The target was a NUDIX domain-containing protein from Paenibacillus. Its binding site lay along a helix bearing an exposed tryptophan among acidic and basic side chains, and extended onto nearby loops and a strand.

Target sequence: MSHLDRDFRQYIKKTSKITVQVAILVKNKDGEVLLQQRAGAEEWGLPLGSMTPGESLEDAARRELWEETTLTAQDMTLISMFSGPEFKKVSKGGDEEFLVIALYEAKGLQSELDFKAEVNKALRFFGEPWSSVDLLSMALLGQFRSLKD

The starting design, a helical minibinder of 71 residues: MDFDEIKKKLRKALRKYRDDKSPEARNIRVHATHVLRLIDELDLNDEKIRKRILKKSRRLLKLIKAYSESQ

All structures and binding outcomes described here were computed predictions, and none was measured experimentally.

The binder met the target with its second and third helices. Each variant was made from the best design up to that point, called the working design, and compared with it.

## Arg37 to Phe

With Arg37 changed to Phe, predicted binding to the target was diminished. The arginine, on the binder's second helix, had only grazed target Thr52, yet the variant could not be placed on the target with confidence. So slight a contact did not explain the cost of the aromatic ring, and the substitution was dropped.

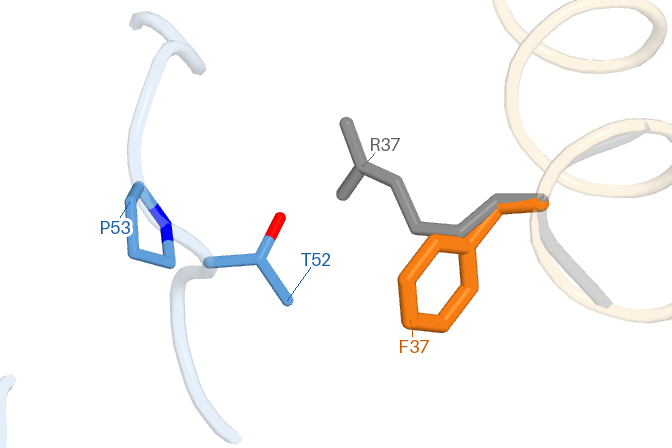
Arg37 to Phe overlaid on the earlier pose, with the old side chain in gray, the new one in orange, and target Thr52 and Pro53 in blue. Each close-up shows one of several predicted models, with close polar atoms joined by dashes; a bond that most other predictions lack is treated as absent in the text.

## Arg52 to Leu

The predicted effect of changing Arg52 to Leu was weaker binding. From the third helix, the arginine had formed a salt bridge with target Glu67. Leucine has no charge to offer a carboxylate, which may be why no reliable complex emerged. Arginine was retained.

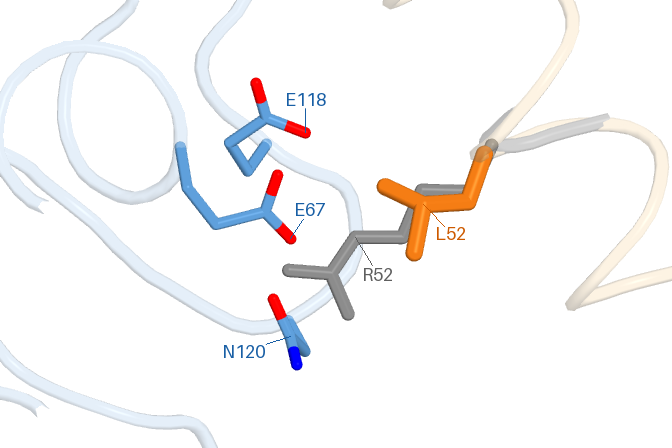
Arg52 to Leu overlaid on the earlier pose, with target Glu67, Glu118 and Asn120.

## Arg37 to His

Under the substitution of Arg37 to His, modelled affinity went down. Histidine put a shorter, mostly neutral ring in place of the arginine that had brushed target Thr52, and the binding mode became uncertain. As with phenylalanine, the contacts gave no clear cause, and the starting design stood.

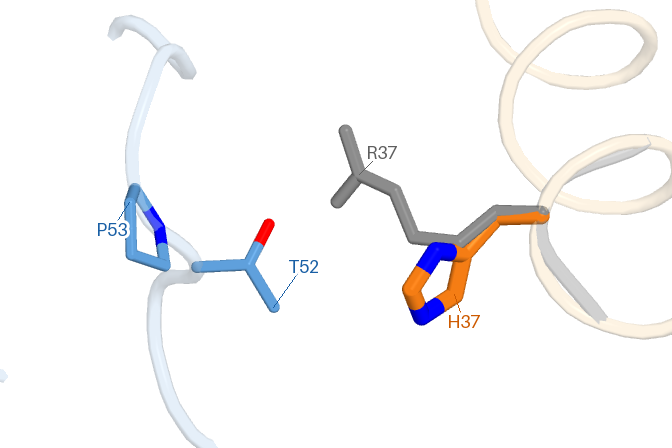
Arg37 to His superimposed on the earlier pose, beside target Thr52 and Pro53.

## Arg52 to Lys

The Arg52 to Lys variant showed diminished binding in the prediction. Lysine kept the positive charge that had paired with target Glu67, but no dependable pose was found. Since leucine had also fared poorly, the starting design may have relied on arginine's reach or its broad, hydrogen-bonding guanidinium group. Lysine was not adopted.

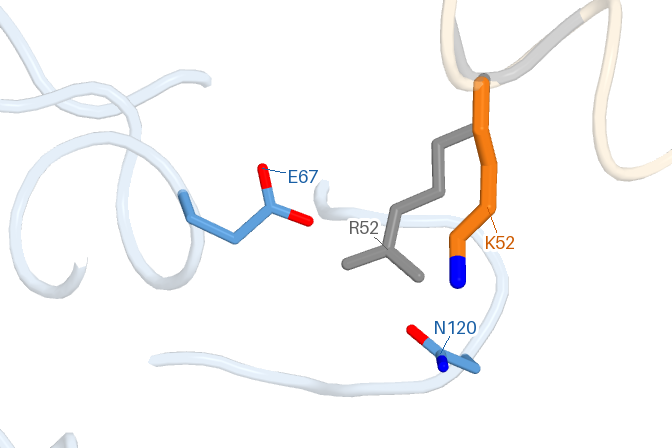
Arg52 to Lys laid onto the earlier pose, with target Glu67 and Asn120.

## Leu60 to Ala

The expected effect of changing Leu60 to Ala was that binding weakened. This third-helix leucine had rested against target Trp66, and without it the binder had no well-defined placement. Alanine's methyl group was probably too short to cover the indole ring, although poorer packing within the binder could also have contributed. Leucine stayed.

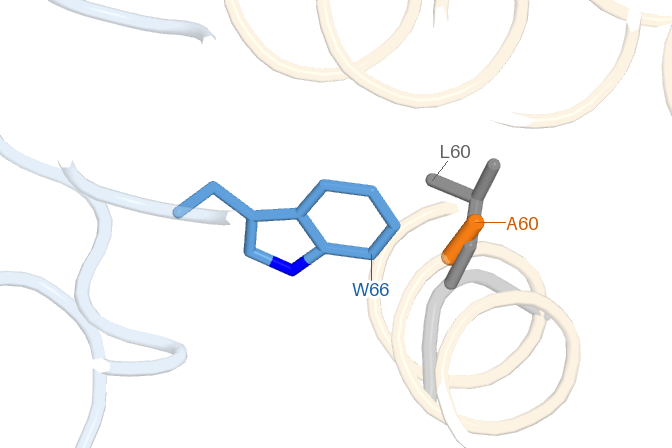
Leu60 to Ala overlaid on the earlier pose, next to target Trp66.

## Asn27 to Ile

On changing Asn27 to Ile, computed affinity fell. From the second helix, the asparagine had hydrogen-bonded to target Arg62, Gln110 and the backbone of Ala73. Isoleucine's side chain can neither donate nor accept such bonds, a plausible reason why the variant's pose was uncertain. It was set aside.

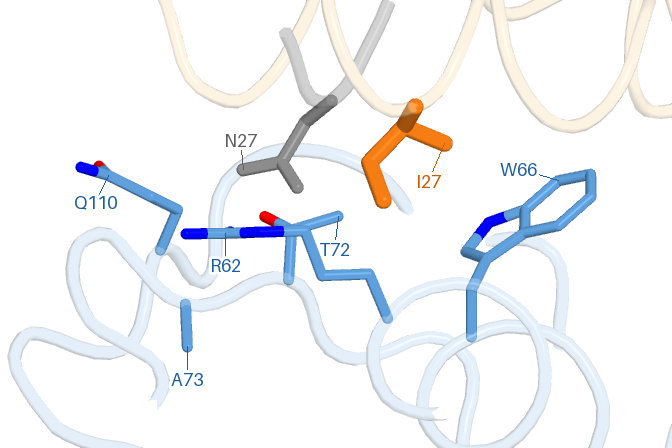
Asn27 to Ile among target Arg62, Trp66, Thr72, Ala73 and Gln110.

## Asn27 to Gln

With Asn27 changed to Gln, predicted binding was diminished. Glutamine offered the same amide that had engaged target Arg62, Ala73 and Gln110, but gave no trustworthy complex. Its extra methylene presumably moved the amide out of register, suggesting that length mattered as well as polarity. Asparagine was kept.

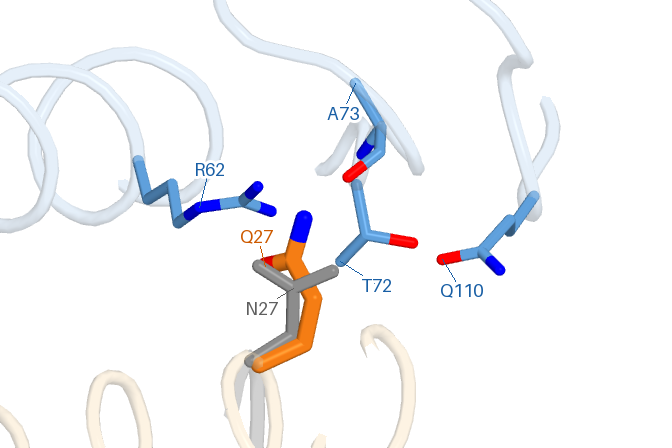
Asn27 to Gln superimposed on the earlier pose, with target Arg62, Thr72, Ala73 and Gln110.

## Arg37 to Glu

The predicted effect of changing Arg37 to Glu was stronger binding. Where arginine had skimmed target Thr52, glutamate made no persistent contact. Elsewhere, target Glu118 exchanged its salt bridge with binder Arg59 for one with binder Arg52.

Removal of the positive charge seemed an insufficient explanation, because phenylalanine and histidine had removed it too. The negative charge may have improved the electrostatic balance of a binder rich in lysine and arginine. This variant became the working design.

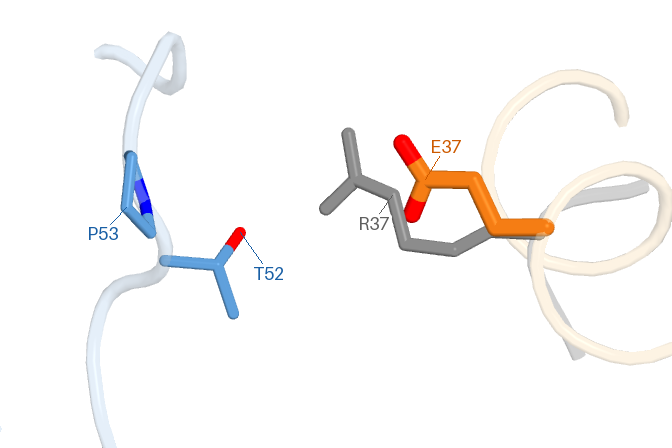
Arg37 to Glu, shown with target Thr52 and Pro53.

## Glu24 to Gln

Under the substitution of Glu24 to Gln, modelled affinity held about steady. Near the start of the second helix, glutamate had both lain against target Gln110 and hydrogen-bonded to it. Glutamine kept only the packing, which suggested that neither the charge nor that bond contributed much. The working design was unchanged.

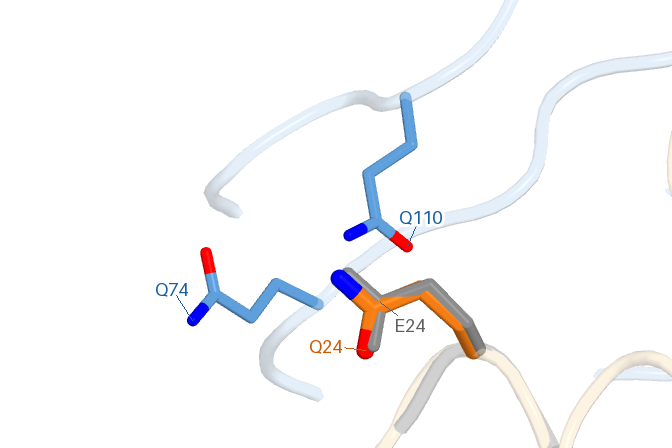
Glu24 to Gln beside target Gln74 and Gln110.

## Arg59 to Leu

The Arg59 to Leu variant had greatly diminished binding in the prediction. On the third helix, arginine had packed against target Thr70 and formed a salt bridge with target Asp114. Leucine could mimic its hydrocarbon stem but not its charged tip, and the loss of reach and charge may explain why no convincing pose remained. Arginine was retained.

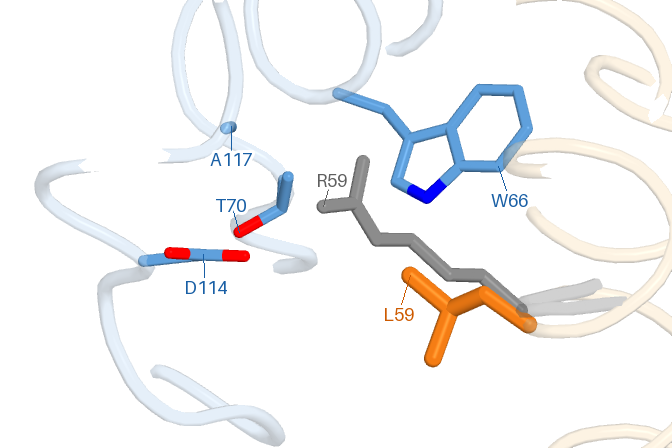
Arg59 to Leu laid onto the earlier pose, with target Trp66, Thr70, Asp114 and Ala117.

## Asn27 to Lys

The expected effect of changing Asn27 to Lys was much weaker binding. The compact amide that had linked target Arg62, Ala73 and Gln110 gave way to a long cation, and the binder's placement became doubtful. Lysine was probably too long, and its ammonium group would tend to repel target Arg62. The substitution was discarded.

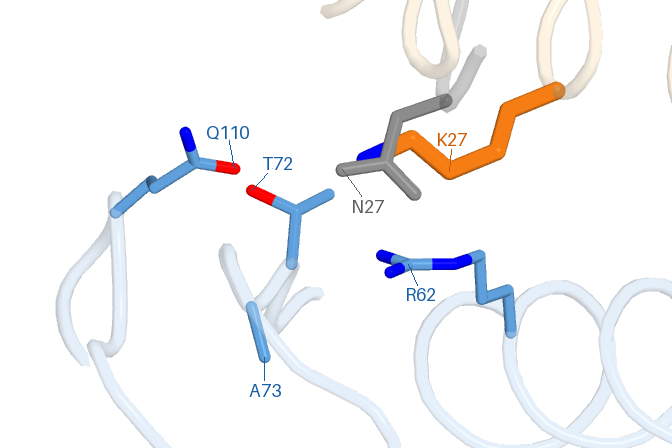
Asn27 to Lys among target Arg62, Thr72, Ala73 and Gln110.

## His31 to Leu

On changing His31 to Leu, computed affinity rose sharply. Both side chains packed against target Trp66 from the middle of the second helix. Leucine probably suited the indole better because it could be buried without stripping water from polar ring nitrogens.

The surrounding interface also shifted. Binder His34 and Lys56 gained packing against target Glu67, and binder Lys55 hydrogen-bonded to the backbone of target Ala117. Salt bridges were lost from binder Arg52 to target Glu67 and Glu118, and from binder Arg59 to target Asp114, so the new fit apparently outweighed those ion pairs. Leu31 joined Glu37 in the working design.

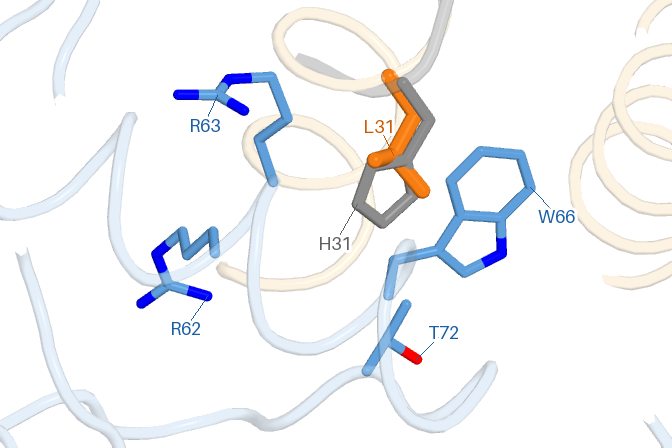
His31 to Leu with target Arg62, Arg63, Trp66 and Thr72.

## Leu54 to Lys

With Leu54 changed to Lys, predicted binding was greatly diminished. Neither residue at this third-helix position made lasting contact with the target. The variant lacked a salt bridge between binder Arg59 and target Glu118, a pairing that had come and gone among the models, but this hardly explained so large an effect. A charge in place of leucine may have disturbed the packing of the binder's own helices. Leucine was kept.

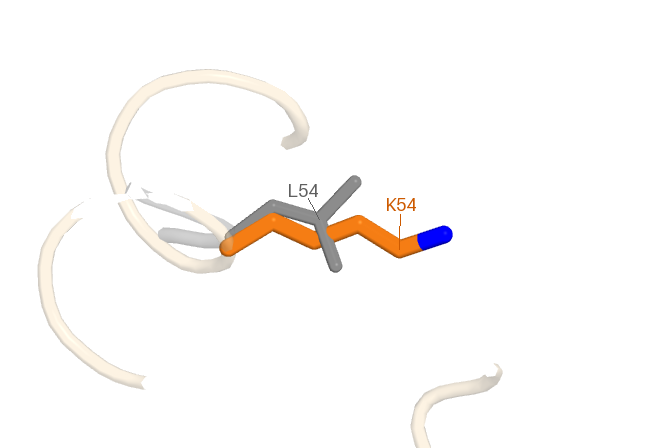
Leu54 to Lys, with the earlier binder laid onto the new pose and no target residue near enough to draw.

## Leu38 to Glu

The predicted effect of changing Leu38 to Glu was that binding strengthened. On the second helix, leucine had made only glancing contact with target Glu67. Glutamate placed a like charge near that residue, and binder His34 ceased to pack against target Trp66. Neither change accounted for the gain, although added negative charge may again have suited the basic binder. Glu38 was carried forward with Leu31 and Glu37.

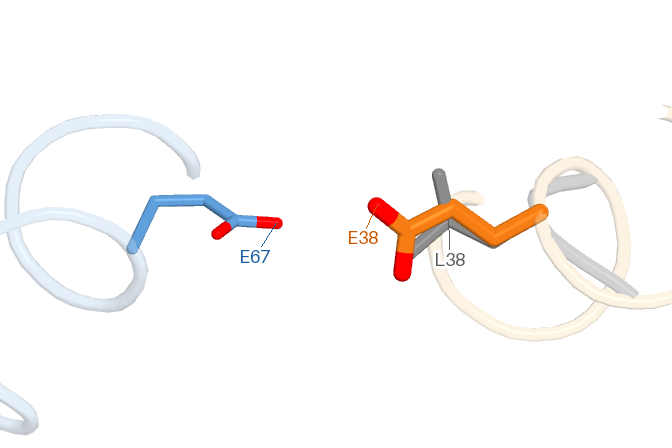
Leu38 to Glu next to target Glu67.

## Arg26 to Ala

Under the substitution of Arg26 to Ala, modelled affinity went down. This second-helix arginine had packed against target Glu58 and Arg62 and formed salt bridges with target Glu58 and Asp59. Alanine held none of these contacts, though binder Asn27 gained packing against target Arg62. The lost interactions seemed to be worth more than any relief of repulsion between the arginines, and Arg26 stayed.

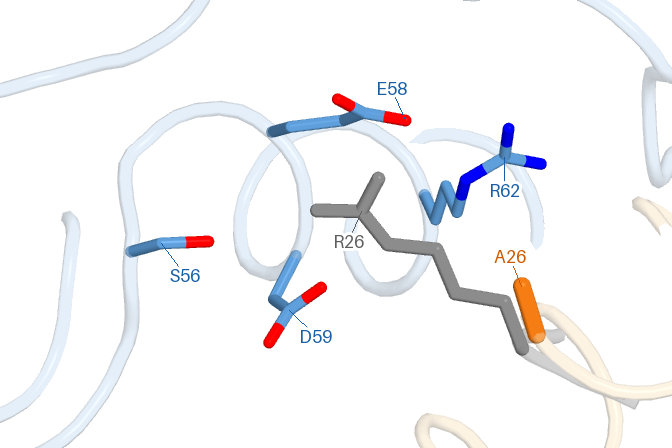
Arg26 to Ala with target Ser56, Glu58, Asp59 and Arg62.

## Asn27 to Asp

The Asn27 to Asp variant showed severely diminished binding in the prediction. Aspartate still lay against target Thr72 and formed a salt bridge with target Arg62, but the hydrogen bonds to target Gln110 and the Ala73 backbone disappeared. It closely matches asparagine in size while lacking the amide donor, so the ion pair probably could not repay the lost bonds and the cost of partly burying a charge. Asparagine remained.

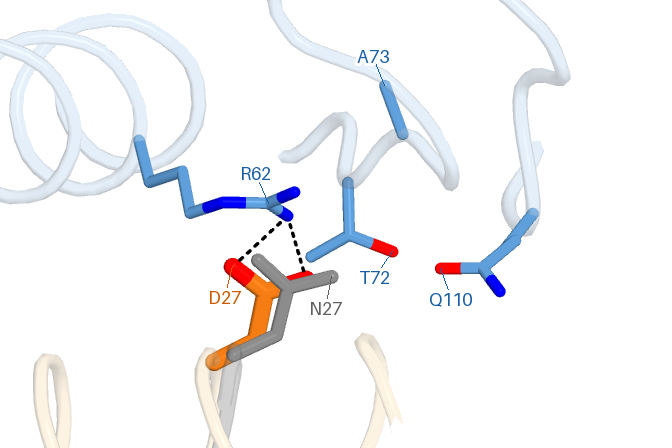
Asn27 to Asp among target Arg62, Thr72, Ala73 and Gln110.

## Val30 to Glu

The expected effect of changing Val30 to Glu was far weaker binding. From the second helix, valine had nestled against target Asp59 and Arg63, whereas glutamate yielded no credible pose. Although these neighbours were charged, valine probably used their hydrocarbon portions as a packing surface. A larger, acidic side chain could have crowded that space and repelled Asp59. Valine was retained.

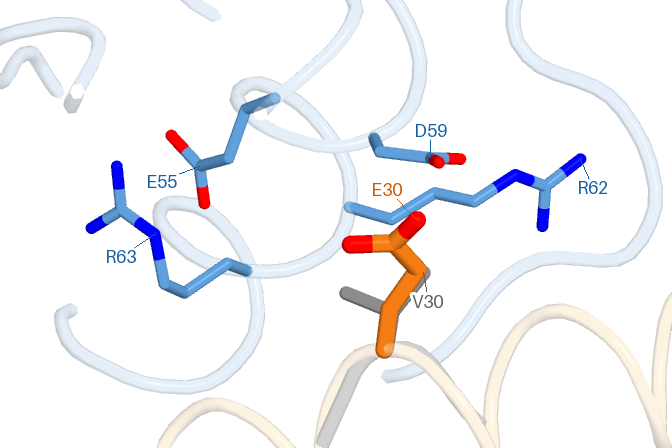
Val30 to Glu overlaid on the earlier pose, with target Glu55, Asp59, Arg62 and Arg63.

## Glu24 to Thr

On changing Glu24 to Thr, computed affinity stayed about level. In the working design, glutamate hydrogen-bonded to target Gln74 and Gln110. Threonine kept the bond to Gln110, and binder His34 regained its packing against target Trp66. Together with the glutamine variant, this suggested a position tolerant of different polar side chains. The substitution was not carried forward.

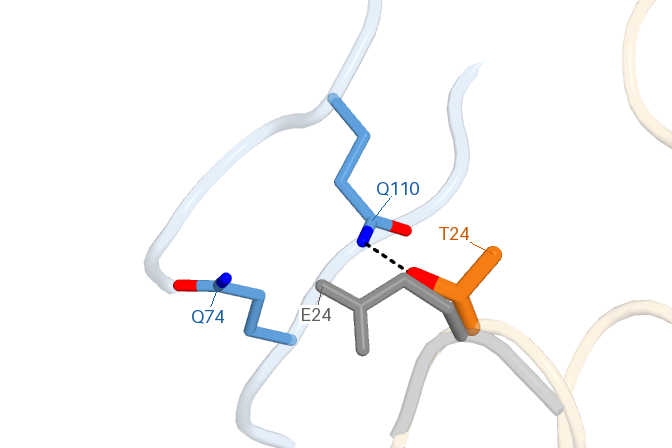
Glu24 to Thr beside target Gln74 and Gln110.

## The resulting design

The best design combined His31 to Leu, Arg37 to Glu and Leu38 to Glu. It was predicted to bind far better than the starting design, and its interface was modelled with confidence.

Final sequence: MDFDEIKKKLRKALRKYRDDKSPEARNIRVLATHVLEEIDELDLNDEKIRKRILKKSRRLLKLIKAYSESQ

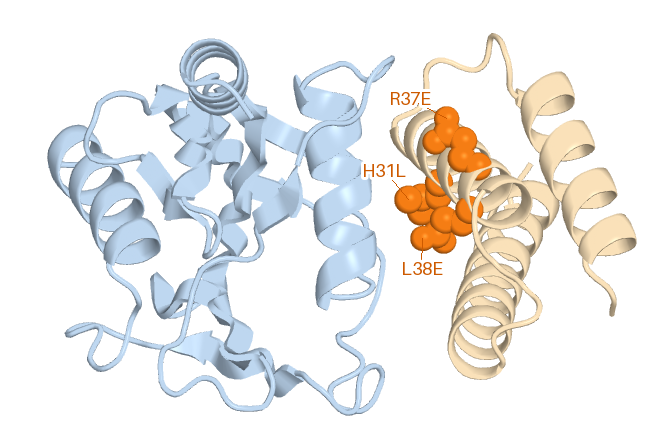
The whole final complex, with the target in pale blue, the binder in pale orange and the substituted side chains Leu31, Glu37 and Glu38 as orange spheres.

## What the target wanted from a binder

The predictions favored a nonpolar enclosure for target Trp66, formed by binder Leu31, Val35 and Leu60 together with the long side chains of Lys56 and Arg59. Leucine served much better than histidine at position 31, and better than alanine at position 60. Nearby, the compact Val30 suited the surface of target Asp59 and Arg63 far better than glutamate did.

Among the polar positions, binder 27 appeared the most exacting. It called for a short, neutral amide able both to donate and to accept hydrogen bonds, and asparagine outperformed every replacement tried. Arginine was favored at binder position 26, opposite target Glu58 and Asp59, and also at 52 and 59, although those were tested before their salt bridges rearranged. Binder Pro23, His34 and Lys55 made further contacts but, like Val35 and Lys56, were never varied.

At the binder's margins, position 24 accepted glutamate, glutamine or threonine, while 37 and 38 favored glutamate for reasons that direct contacts did not reveal. The predictions argued against phenylalanine or histidine at 37, against trimming Arg26 or Leu60 to alanine, and against the charges tried in place of Asn27, Val30 and Leu54, even though the last made no steady contact with the target.